# Reading the interface of a nanobody with holo-[acyl-carrier-protein] synthase

The target is holo-[acyl-carrier-protein] synthase from Chlorobiaceae, an enzyme that attaches phosphopantetheine to acyl carrier protein. The site is largely helical and mixes nonpolar side chains with charged ones.

Target sequence: MAIVQEIGMDIINVDRIRTSCNRYGDRFLMKILTENEIALCRKKADMTQSVAARFAAKEALSKALGCGISKQFNWHSVEILNNPEGKPFVRVIDKHSPLSEASISISLSHDKQYATAVVLVS

Starting nanobody: EVQLLESGGGEVQPGGSLRLSCAASGFTLSDYVMSWYRQAPGKQREWVSTISSSGNTRYAESVKGRFTISRDNAKNTLYLQMSSLRAEDTAVYYCAALVFRSPTDDDEEYWGQGTLVTVKP

Computed backbone of the complex, before any changes:
């Protein structure tokens, strides 16, 4: 039996994230991130890049699922954390999510201007 | 149409308690980040507390340990339980909803008309 694979990708302008953070403060972070993700991002030298990367990752997952951000898959359905070596990984929070039984691979990249994420769901 | 209606304000003695309510209509309150703000006369509106769609809460340092934000999703109502009230808590309290789909043009805020809390000496 072949394993079904889906791929998603997203790119976001970091300045758009910075604008939302400046305008809405913690309300924006709490909308798109879990408390564990917020705590992780606050430890970074440039929190906004880490926030943007996680935003892109969740958008990429929504594209891989084909449903967008919805009741089926929302900003808090997953969290993107780092292992002790610093590698990002996805933890599924919502056990009713289509992702709860999936294998998820993720790669994040960012610079001063852009954050991008690629996800593979199998 | 989105409407937020605060109630429960009034006068209270120092050390007293009040419970504010914010009835929401036109949207499902639990789908959004909900906040309380307050504004004392002559001052800028300041953030008090926020509850996320998943129920995680945050508080301004000045109210931490004294105020509790909560919601009743069946009644579509947000609450602020205030205790150990001080004179500096005197303000008009506002319920706010942050409604956005992305960090771009779709972000909107909705505000109630406010409810006055007065802490008397």

Nothing here is measured: all structures and outcomes are computed predictions. Numbering is sequential along each chain, with no antibody scheme. Every swap is in the nanobody, and each round is compared with the current lead, the best design so far.

## Round 1

Q: Are R58K, F100V and E109D together likely to hurt the interaction?

A: Yes, they are predicted to hurt it. In the starting nanobody, R58 in CDR2 forms salt bridges with target D26 and E35. In CDR3, F100 rests on target F28 and K31, while E109 pairs with target R27. The variant cannot be placed reliably, and no single swap can be blamed.

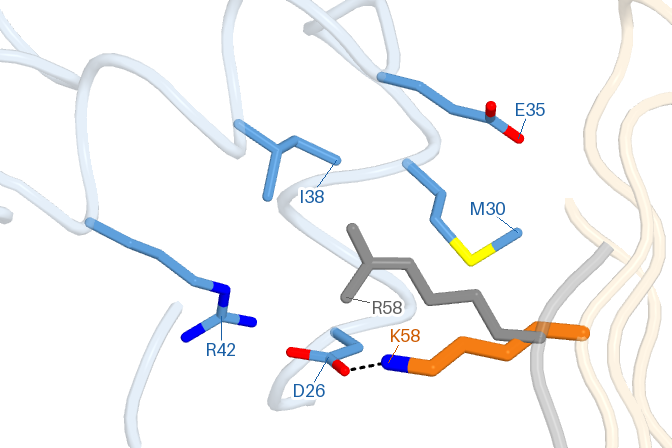
R58K, with the old side chain gray, the new one orange, and target D26, M30, E35, I38 and R42 blue. Here and below, any dashes link polar atoms that lie close in one sampled model; the text goes by what most predictions agree on, which may be fewer bonds.

## Round 2

Q: Is binding preserved, improved or reduced following R101H?

A: Roughly preserved, as modelled. Neither side chain at this CDR3 position keeps a lasting contact with the target, which may explain the tie. The swap is not kept.

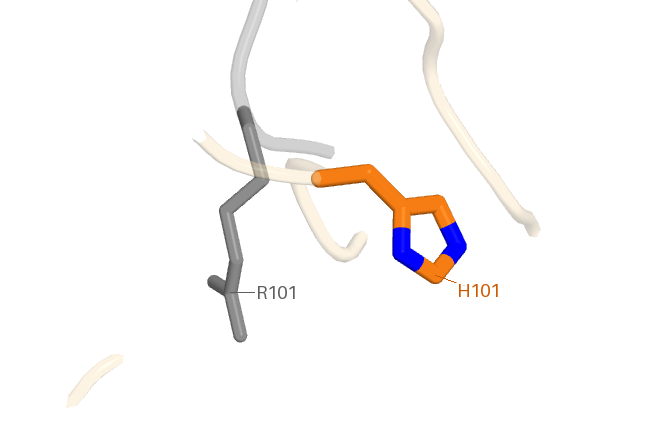
R101H, with no target residue near enough to draw.

## Round 3

Q: Should R101S go forward into affinity maturation?

A: Optional; predicted binding seems unaffected. Serine also finds no steady partner. Nanobody F100 gains a backbone hydrogen bond to target K31 without evident benefit, so the starting design remains the current lead.

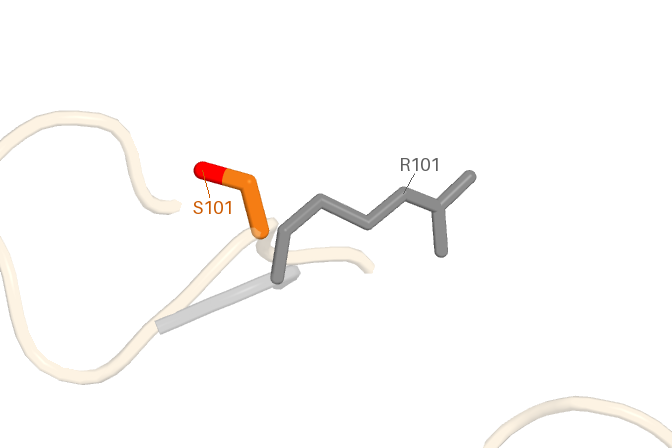
R101S, with no target residue within drawing range.

## Round 4

Q: Does R58K alone raise, lower or preserve binding?

A: It lowers predicted binding. Besides bridging target D26 and E35, the arginine lies against target M30 and I38. Lysine keeps the charge but yields no dependable pose, suggesting that arginine's broad guanidinium group is better at engaging both acids.

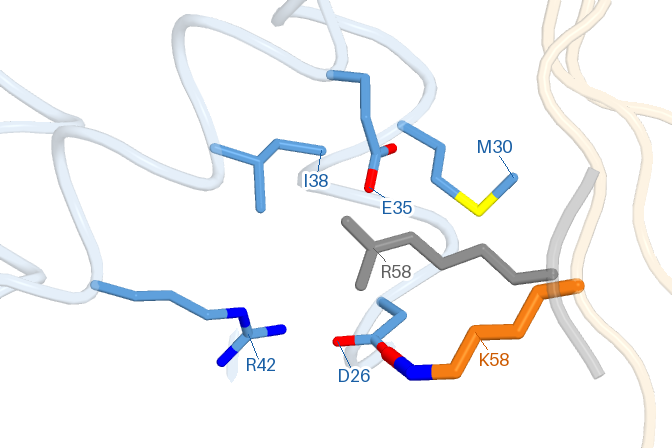
R58K beside target D26, M30, E35, I38 and R42.

## Round 5

Q: If the R58D variant were built, would it beat the current lead?

A: Probably not; it is expected to fall short. Its placement is uncertain, but aspartate would bring negative charge toward target D26 and E35. Removing the like-charge encounter with target R42 apparently does not compensate.

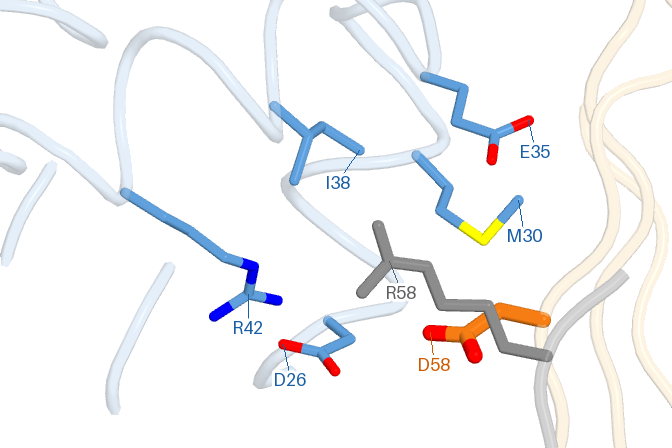
R58D beside target D26, M30, E35, I38 and R42.

## Round 6

Q: Is S52H likely to hurt the interaction?

A: Yes, the prediction is weaker binding. The small CDR2 serine sits against target M30. A histidine ring may not fit there, although the variant's geometry is too uncertain to confirm this.

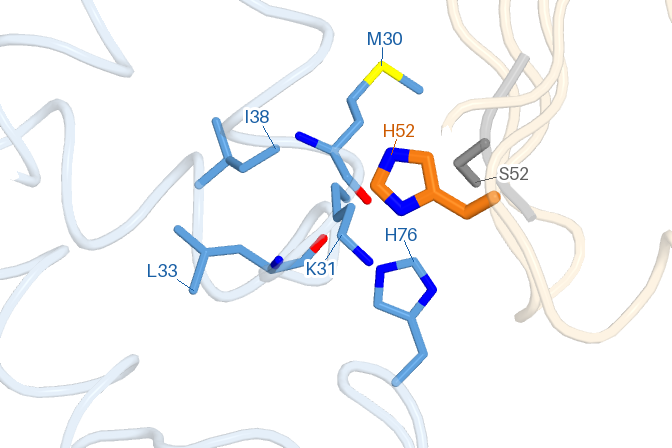
S52H among target M30, K31, L33, I38 and H76.

## Round 7

Q: Does L98I leave binding preserved, improved or reduced?

A: Reduced, by prediction. This CDR3 leucine nestles against target Y24 and R27, whereas the variant has no clear docking position. Isoleucine is similarly nonpolar but branches nearer the backbone, so shape probably matters.

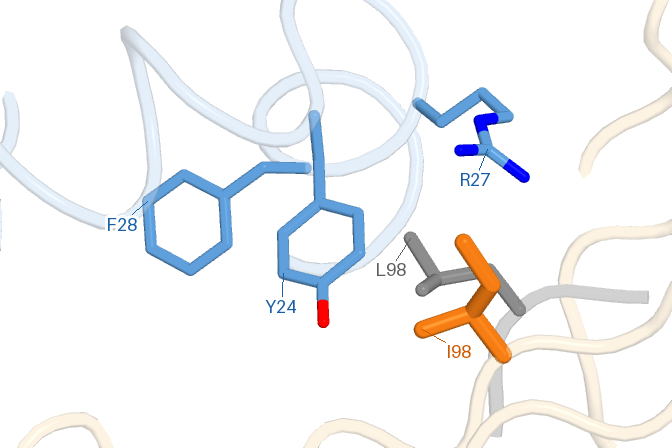
L98I with target Y24, R27 and F28.

## Round 8

Q: Should T50E, L98V and D107N go forward together?

A: No; they seem to undermine modelled binding. Framework T50 touches target R27 and M30, while nanobody L98 and D107 both lean on target Y24. Shortening the leucine could loosen that packing, but without a trustworthy pose or separate tests, the cause stays open.

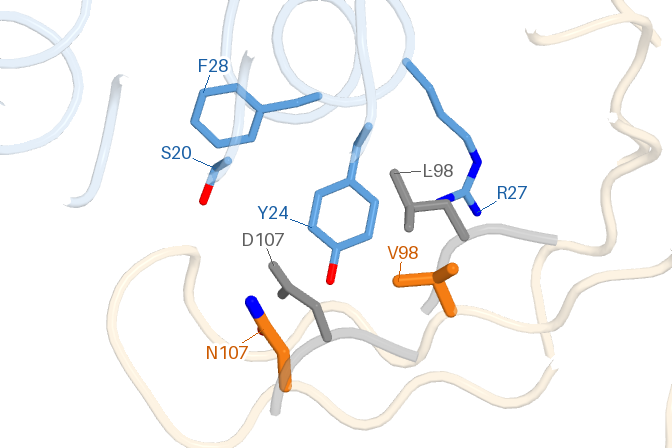
L98V and D107N with target S20, Y24, R27 and F28.

## Round 9

Q: Does F100R raise, lower or preserve binding?

A: It lowers computed binding. Phenylalanine covers target F28 and K31, and the variant finds no convincing fit. Arginine plausibly sacrifices aromatic packing while putting positive charge beside a lysine.

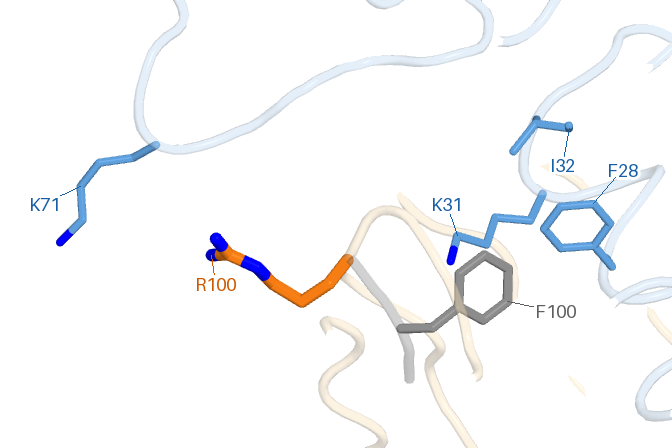
F100R near target F28, K31, I32 and K71.

## Round 10

Q: Would a V33Y variant beat the current lead?

A: Probably not; it is predicted to trail. The compact CDR1 valine fits against target R27 and K31. Tyrosine may crowd them, though no reliable pose emerges to show it.

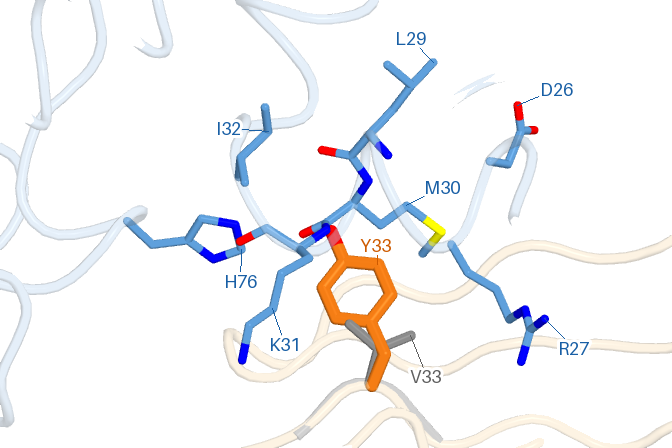
V33Y laid onto the earlier design's pose, near target R27, M30, K31 and H76.

## Round 11

Q: Is L98R likely to harm the interaction?

A: Yes, harm is expected. Leucine offers a nonpolar surface to target Y24 and R27, while arginine could repel the latter. The variant's placement is unresolved, so this is an inference.

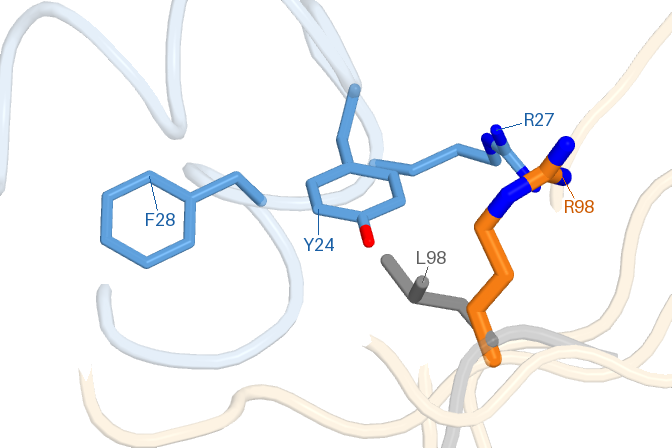
L98R laid onto the earlier design's pose, beside target Y24, R27 and F28.

## Round 12

Q: Is binding preserved, improved or reduced following N56Y, P103W and E109T?

A: Reduced, as computed. Nanobody N56 touches target E35, and nanobody P103 meets target F28 and F55 while making a backbone hydrogen bond to target S20. Added bulk could be responsible, as could losing the E109 salt bridge to target R27. The variant docks ambiguously, and the starting design remains the current lead.

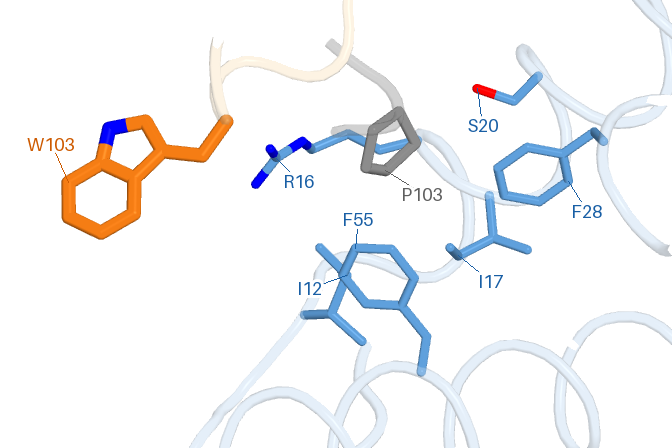
P103W laid onto the earlier design's pose, near target I17, S20, F28 and F55.

## Round 13

Q: Should V99N, F100V and T104I go into affinity maturation?

A: Yes; they boost predicted binding greatly, and this variant becomes the current lead. Where T104 touches only target R16, isoleucine also reaches target I17, F28 and F55, a nonpolar patch suited to its hydrocarbon side chain. Position 99, previously without a steady contact, gains a backbone hydrogen bond to target K31. V100 gives up target F28, stays against K31 and makes a backbone hydrogen bond to target W75.

Nearby, nanobody R101 now meets target S70, and nanobody S102 hydrogen-bonds to target K31. Nanobody P103 and E109 lose their packing with target F55 and Y24, respectively. CDR3 seems to settle differently, and no swap earns sole credit. F100V also appears in the weaker variant of round 1, so its companions matter.

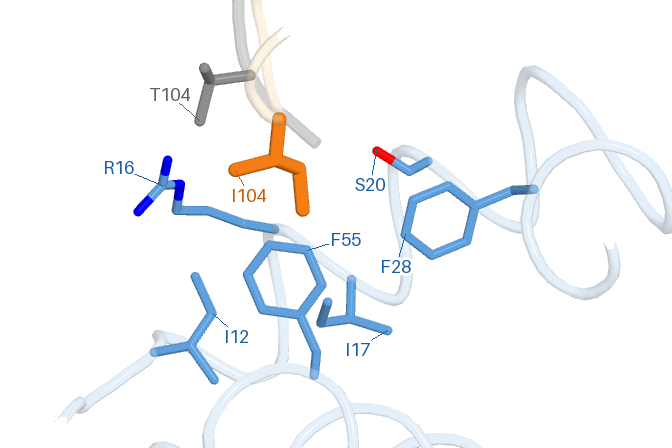
T104I among target I12, R16, I17, S20, F28 and F55.

## Round 14

Q: Does R101F raise, lower or preserve binding?

A: It raises predicted binding and joins the current lead. Arginine lies along target I69 and S70; phenylalanine keeps both and adds target K71. A neutral ring probably suits that lysine's hydrocarbon stem better than another positive charge does. Unlike in rounds 2 and 3, this position is now part of the interface.

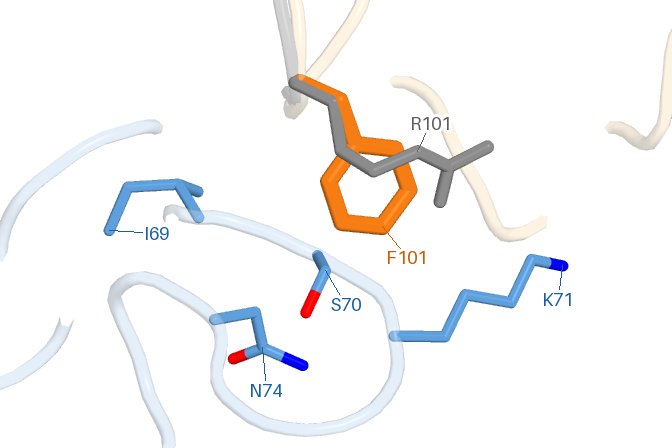
R101F beside target I69, S70, K71 and N74.

## Round 15

Q: If built, would the D107E variant beat the current lead?

A: Most likely yes, according to the prediction, and the swap is kept. Both acids rest on target Y24 and form a salt bridge with target K31. The contacts alone do not explain the gain, though glutamate's extra reach may ease the geometry.

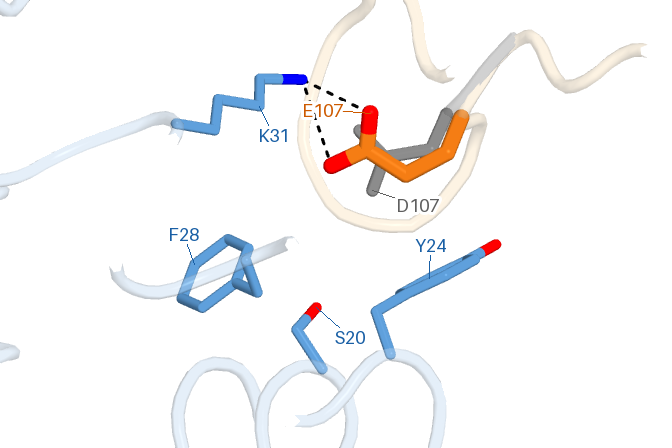
D107E with target S20, Y24, F28 and K31.

## Round 16

Q: Are R58K, N99F and D105S likely to hurt the interaction?

A: Yes, predicted binding falls sharply. In the current lead, R58 bridges target D26 and E35, N99 has a backbone hydrogen bond to target K31, and D105 pairs with target R16. The variant has no credible pose. R58K is suspect after round 4, but bulk at 99 and lost charge at 105 may contribute.

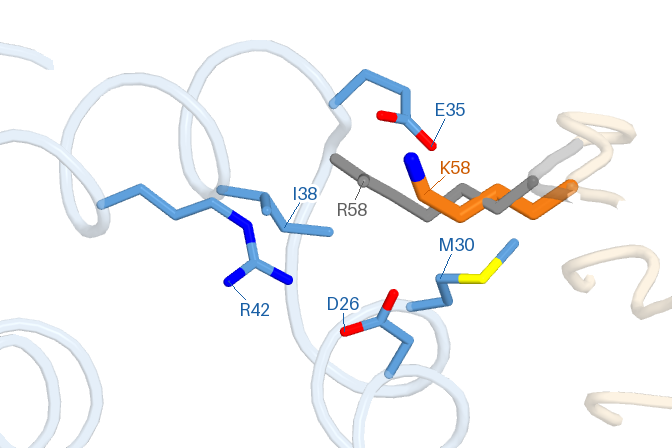
R58K near target D26, M30, E35, I38 and R42.

## Round 17

Q: Is binding preserved, improved or reduced following S54Y, F101N and E107Y?

A: Reduced in the model, so the current lead stands. Y54 still touches target H76, but trades serine's hydrogen bond there for one to target S77 and spreads onto target N74, I93 and D94. N101 loses target I69 while hydrogen-bonding to N74. Y107 lies against target Y24, R27 and K31 without the salt bridge.

The nanobody shifts: its R58 and L98 gain packing, while its V33 and S52 lose theirs. The new contacts apparently fail to repay those surrendered, though no swap is isolated.

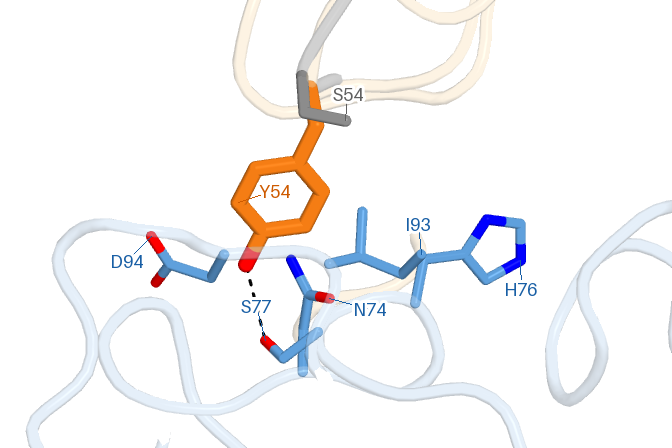
S54Y, with the old binder laid onto the new pose, near target N74, H76, S77, I93 and D94.

## What this target wants

The best design comes from round 15 and carries V99N, F100V, R101F, T104I and D107E. Its predicted binding is far better than the starting design's, and its interface is modelled with confidence.

Final sequence: EVQLLESGGGEVQPGGSLRLSCAASGFTLSDYVMSWYRQAPGKQREWVSTISSSGNTRYAESVKGRFTISRDNAKNTLYLQMSSLRAEDTAVYYCAALNVFSPIDDEEEYWGQGTLVTVKP

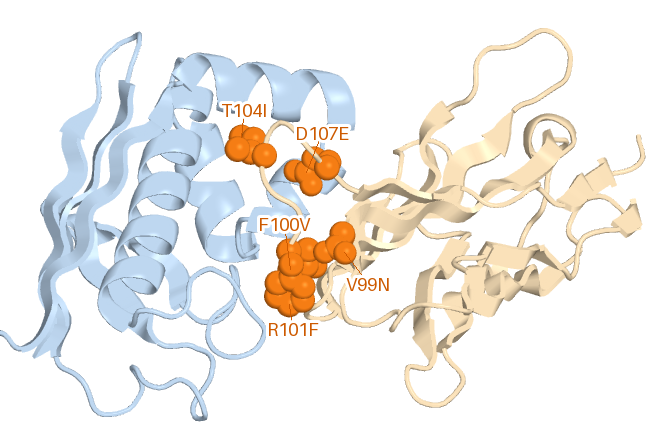
The final complex, with the target pale blue, the nanobody pale orange and side chains that differ from the start as orange spheres.

The predictions favor a CDR3 with well-placed nonpolar side chains: leucine at 98 against target Y24 and R27, phenylalanine at 101 along target I69 to K71, and isoleucine at 104 on target I17, F28 and F55. That isoleucine is supported only in combination with nanobody N99 and V100, which make backbone hydrogen bonds.

They also favor complementary charges: arginine specifically at 58 for target D26 and E35, and acids at 105, 107 and 109 facing target R16, K31 and R27, respectively, with glutamate preferred at 107.

They disfavor bulky rings at nanobody positions 33 and 52, lysine or aspartate at 58, isoleucine or arginine at 98, and arginine at 100.